Substitutions in a nanobody against a DUF1805 domain-containing protein

The target was a DUF1805 domain-containing protein from unclassified Candidatus Omnitrophota.

Target sequence: MFVYRRIKVGEKELDAFRIKLASKSLIVIVGNKGYIMCGYLDMAVADKFKDVAVRVSGVDTISQVLRAKVESCSKNAHRLGIYKGQPITEVIEIIG

Starting nanobody, numbered sequentially along the chain: QVQLVESGGGLVQAGGSLRLSCAASGSISPPDIMGWYRQAPGKQREVVATSLRDGDTFYADSVKGRFTISRDNDKNTVDLQMNNLKPEDTADYYCRAVLFVSDTYLPVYWGQGTQVTVSS

Folding the sequences together gives this model.
Amino acid sequence: MFVYRRIKVGEKELDAFRIKLASKSLIVIVGNKGYIMCGYLDMAVADKFKDVAVRVSGVDTISQVLRAKVESCSKNAHRLGIYKGQPITEVIEIIG
Amino acid sequence: QVQLVESGGGLVQAGGSLRLSCAASGSISPPDIMGWYRQAPGKQREVVATSLRDGDTFYADSVKGRFTISRDNDKNTVDLQMNNLKPEDTADYYCRAVLFVSDTYLPVYWGQGTQVTVSS
């Protein structure tokens, strides 16, 4: 199953995607400057590609991602002021 | 629709304490997320502390152990107790609220700010 949503947080509009896999969902929220992904994100790969990448854990819906906090982030995300424990609604202000 | 009004800023000596308060008003339920942010001259605005409606909290590393956020959902207020203040805490402090109106619409509101100056 595939879900697409256009989300608005403050003045920022982003695309959010959810794909139901075997037992968990692949979830991505894509902004202008980077993206937020569920626990399937391999951060070493994101760093290799110099992505602005943010990982959240314990999520299965787009709404849960929006309520989540940063579990980890790429080096380039850190350079933008993103750090572990930061609310995702704040990350969206940065990458949106 | 939502209005945020900060109070409690001022001038304080290093090592001192201040308590900031933010009141939310409007025709809505308590905001899902309320928090404190700050901006020093020439720097980007940064999160200081965040409180969810259920009581979960988050603090920036630079303020952990010195600042405490607290929330009163009945009064729609969020307070920031700032202890052991340092000159680097000098900034304009802003209250922020986020509402989860729907799964796809999360409006964000800001207060006008209150100035905190920490003298050495």

Every structure and outcome described here was computed, and none was measured.

Trial 1 made L106Q in the binder's CDR3, where the leucine lay against target V9 and L66 and formed backbone hydrogen bonds with target K8 and G10. The substitution was predicted to be severely damaging. No reliable complex emerged, probably because a polar amide suited that nonpolar patch poorly.

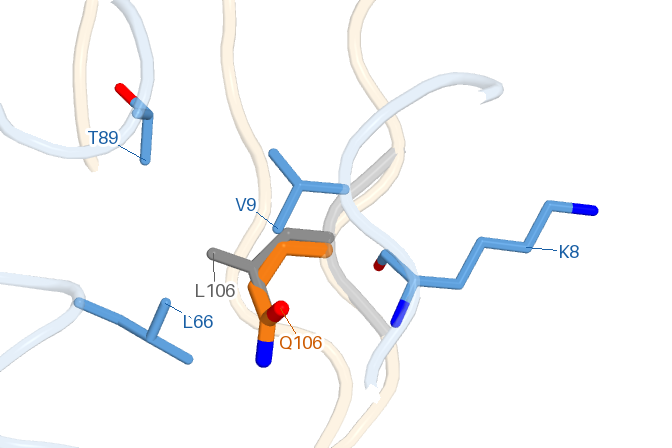
L106Q beside target K8, V9, L66 and T89, with the old side chain gray, the new one orange and target residues blue. Here and below, any dashes link polar atoms that lie close in one sampled model; only those that persist from model to model count as bonds in the text.

Trial 2 combined R96Y and F100E in CDR3. R96 hydrogen-bonded to the backbone of target T89 and formed a salt bridge with target E93, while F100 rested on target L66 and R67. Together they were predicted to be highly damaging. The binder could not be placed with confidence; losing the salt bridge or putting a charge beside a leucine could each have been responsible.

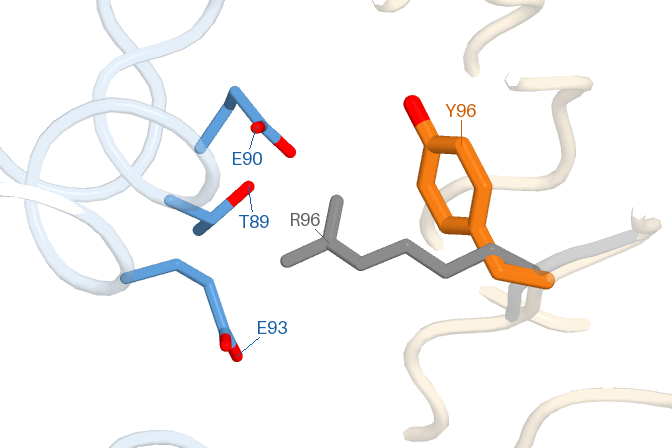
R96Y overlaid on the baseline pose, with target T89, E90 and E93.

In trial 3, P107M and V108T replaced a CDR3 proline that grazed target G10 and a valine that covered target V9 and G10. This pair was predicted to be very damaging and gave no dependable pose. Threonine may have been too polar, but its effect was not isolated.

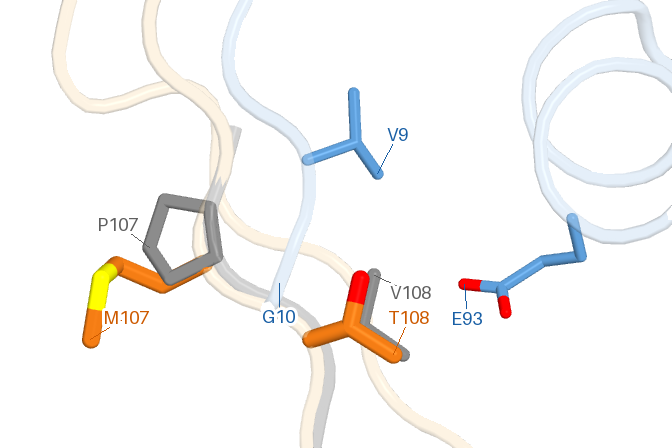
V108T and P107M near target V9, G10 and E93.

Trial 4 paired F58T in CDR2 with P107L. The phenylalanine lay across target Y83, G85, Q86 and P87, and the proline just reached target G10. The pair was predicted to be tolerated, and the starting design remained the baseline. T58 touched target K69 instead and L107 made no lasting contact, suggesting that neither original side chain was essential.

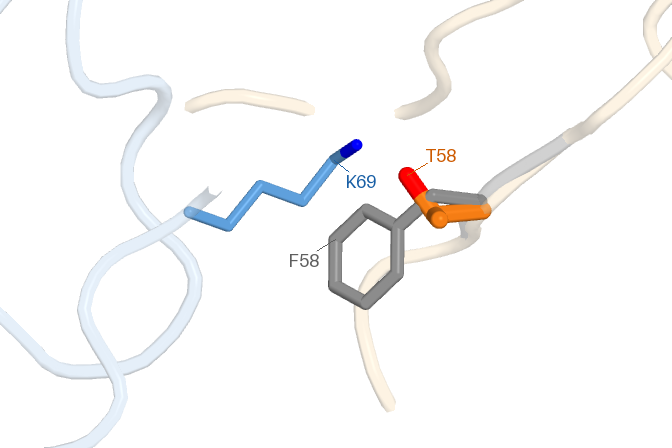
F58T beside target K69, with the old binder overlaid on the new pose.

Trial 5 tested L106M, at the leucine seated on target V9 and L66. It was predicted to be advantageous and became the baseline. Methionine kept those contacts and the backbone bonds, perhaps fitting better through its flexibility. Elsewhere, the salt bridge to target R67 passed from binder D32 to D103, V98 reached target T89 and V108 reached target E93, while F58 left target P87 and F100 left target L66.

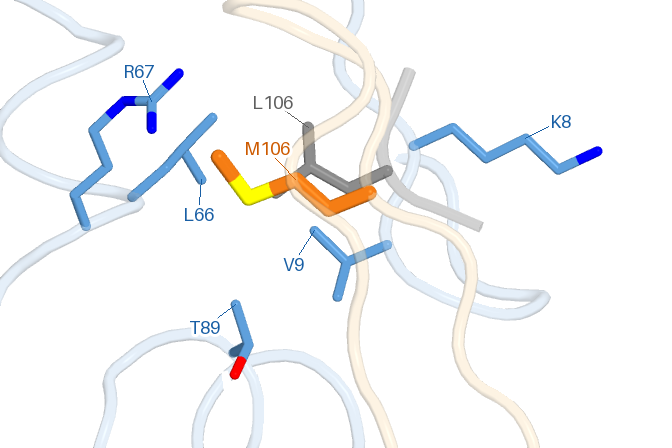
L106M with target K8, V9, L66, R67 and T89.

Trial 6 introduced T104I and M106A. T104, in CDR3, touched target R5 and I7 and paired with the backbone of target K8; M106 touched target V9 and L66. The combination was predicted to be damaging. Both positions kept their backbone bonds, but A106 fell short of target L66, which F100 now contacted, and D103 lost its salt bridge. Either loss may have contributed.

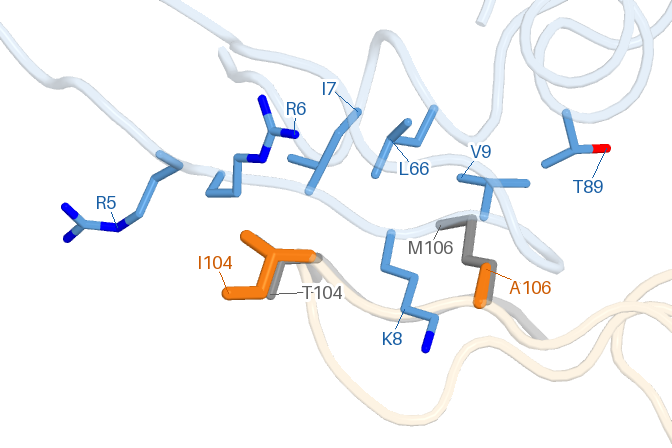
M106A and T104I with target R5, I7, K8, V9 and L66.

Trial 7 made F58Y, at the ring lying on target Y83, G85 and Q86, and R96F, at the arginine engaging target T89 and E93. The prediction was strongly damaging, with no trustworthy pose. Loss of the arginine's charge was a plausible cause, although the added hydroxyl could not be excluded.

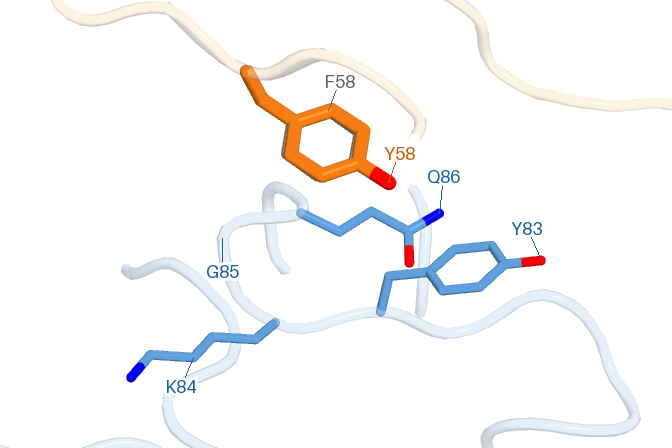
F58Y overlaid on the baseline pose, with target Y83, K84, G85 and Q86.

Trial 8 tested V108K alone, at the valine contacting target V9, G10 and E93. Lysine was predicted to be severely damaging, and the binder's placement became uncertain. Despite the nearby glutamate, this site appeared to need a compact nonpolar side chain.

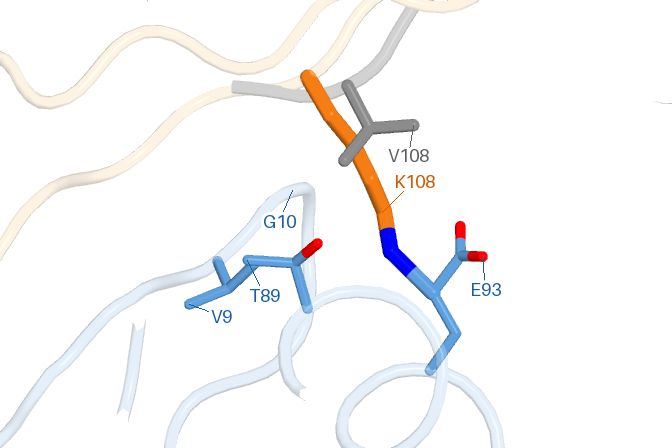
V108K near target V9, G10, T89 and E93.

Trial 9 joined T50I, at a CDR2 threonine that brushed target P87, with R96G, at the partner of target T89 and E93. These substitutions were predicted to be highly damaging. No reliable complex was found, possibly because glycine could replace none of the arginine's side-chain bonds, though T50I may have shared the blame.

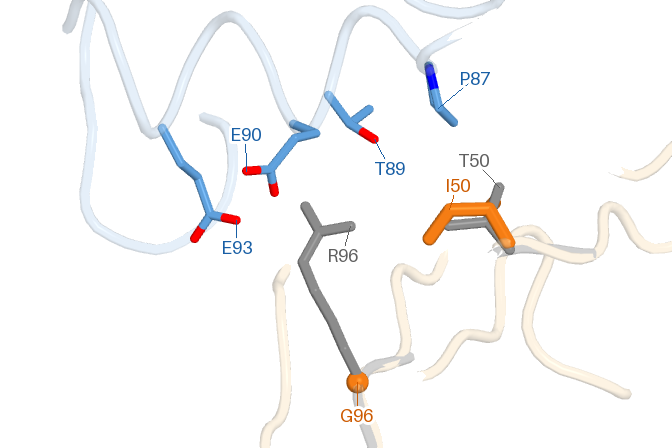
R96G and T50I overlaid on the baseline pose, with target P87, T89, E90 and E93.

Trial 10 combined I33E in CDR1 with T104I. I33 rested on target P87, and T104 on target R5 and I7. Predicted to be advantageous, both entered the baseline. E33 hydrogen-bonded to target T89, despite sitting near the like charge of target E90, which lost its hydrogen bond to binder Y37. I104 kept the threonine's contacts. The new hydrogen bond or a more hydrophobic partner for target I7 could explain the gain.

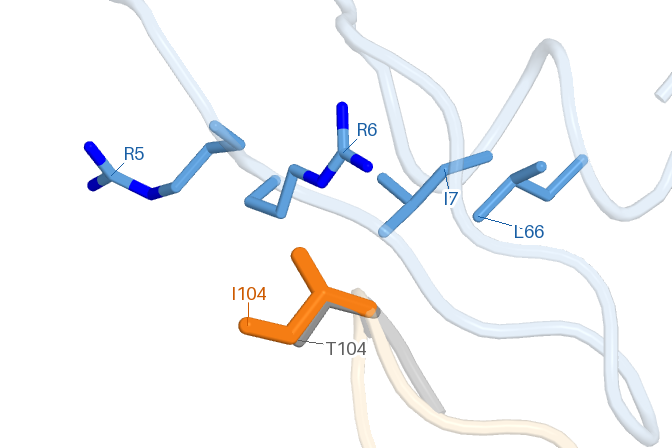
T104I with target R5, R6, I7 and L66.

Trial 11 made L52D, at a CDR2 leucine skimming target K69, and M106A, at the methionine on target V9 and L66. The pair was predicted to be damaging. D52 gained a salt bridge to target K69, but A106 lost target L66, D56 stopped packing against target K69 and T50 lost a hydrogen bond to target E90. The new charge pair apparently did not offset the other changes.

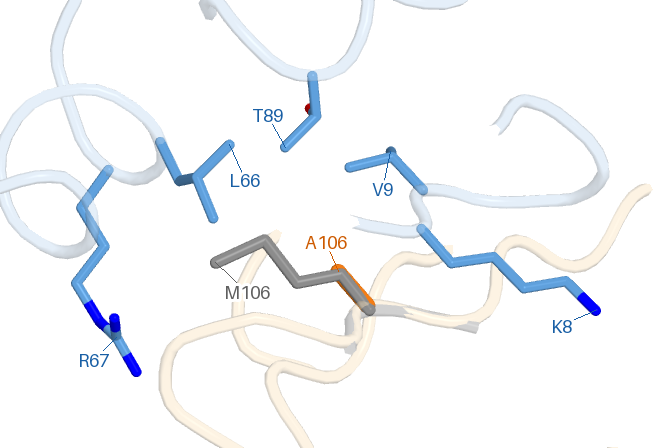
M106A with target K8, V9, L66, R67 and T89.

In trial 12, I104V shortened the side chain lying on target R5 and I7. Valine was predicted to be tolerated, leaving the baseline unchanged. It made the same contacts, so the extra carbon of isoleucine seemed to matter little.

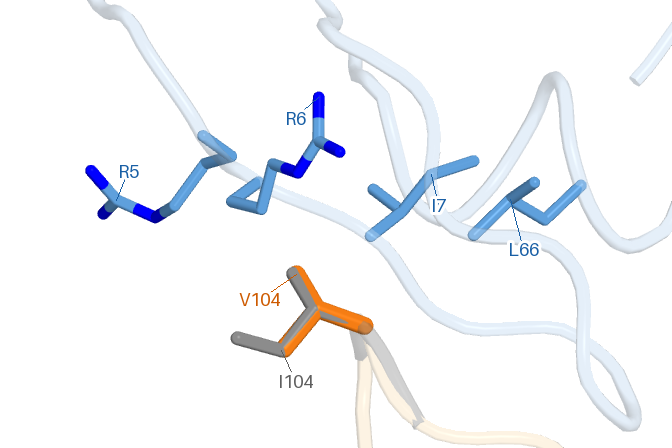
I104V with target R5, R6, I7 and L66.

Trial 13 tested L99K, at a CDR3 position without persistent target contact. The change was predicted to be neutral and was not kept. Lysine also stayed clear of the target, which probably explained the indifference.

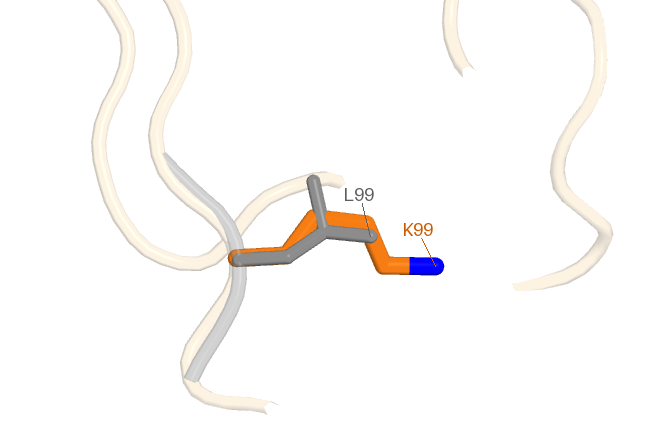
L99K, with no target residue close enough to draw.

Trial 14 paired S102D, at a CDR3 serine with no stable partner, with M106A, at the contact with target V9 and L66. This combination was predicted to be tolerated, and the baseline stood. D102 grazed target R67, while F100 reached target L66 and T89, perhaps compensating for alanine's shorter reach.

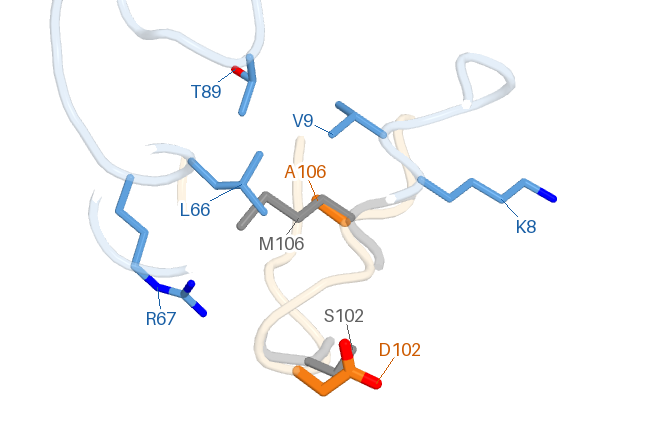
M106A and S102D with target K8, V9, L66, R67 and T89.

Trial 15 combined M106A with P107D, replacing the methionine on target V9 and L66 and the proline at the edge of target G10. The pair was predicted to be advantageous and formed the new baseline. A106 kept its backbone bonds and target V9, F100 covered target L66 and T89, and S102 gained a backbone hydrogen bond to target R67, while D103 lost contacts with target S63. Since M106A had brought no gain with other partners, P107D probably helped, but its marginal contact with target G10 did not explain how.

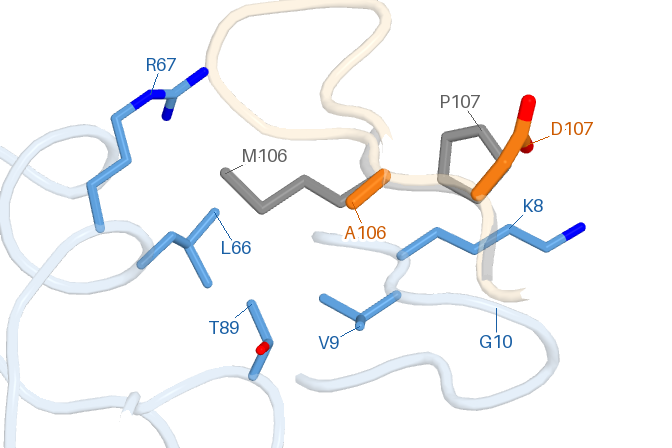
M106A and P107D with target K8, V9, G10, L66 and R67.

Trial 16 made R96Q and D107I. The arginine engaged target T89, E90 and E93, whereas the aspartate only brushed target G10. The substitutions were predicted to be damaging. Neither new residue held a contact, consistent with a need for arginine, although removing the aspartate may also have mattered.

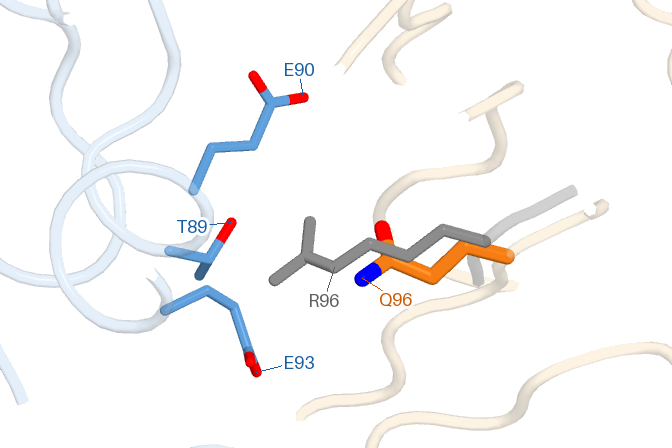
R96Q with target T89, E90 and E93.

Trial 17 introduced I104T and A106Y, where isoleucine touched target R5, I7 and L66 and alanine touched target V9. This variant was predicted to be damaging. T104 exchanged target L66 for I62 and Y106 reached target T89, but both lost their backbone bonds to target K8, and V108 left target V9. The bulky ring may have pried the paired strands apart.

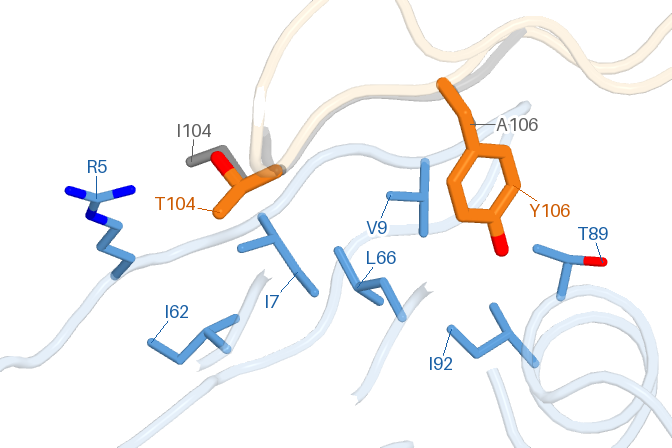
I104T and A106Y with target R5, I7, V9, I62, L66 and T89.

The best design was the baseline from trial 15, carrying I33E, T104I, L106A and P107D relative to the start. Together these were predicted to be strongly advantageous, with a confidently modelled interface.

Final sequence: QVQLVESGGGLVQAGGSLRLSCAASGSISPPDEMGWYRQAPGKQREVVATSLRDGDTFYADSVKGRFTISRDNDKNTVDLQMNNLKPEDTADYYCRAVLFVSDIYADVYWGQGTQVTVSS

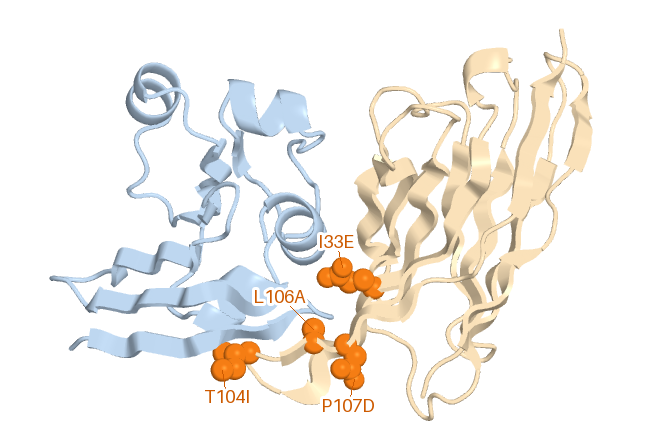
The final complex, with the target pale blue, the binder pale orange and side chains that differ from the start as orange spheres.

Overall, the predictions favored a CDR3 whose backbone at positions 104 and 106 paired with target K8 and G10, flanked by nonpolar side chains. That meant isoleucine or valine at 104, valine at 108, and at 106 either methionine or, alongside D107, alanine. They also favored R96 against target T89 and E93: every variant replacing it fared worse, though each carried a second substitution. In the best design, F100 covered target L66 and E33 bonded to target T89, but neither was tested alone. Binder positions 58, 99 and 102 appeared more permissive. The predictions argued against glutamine and probably tyrosine at 106, lysine at 108, and assuming that an added salt bridge would improve a design.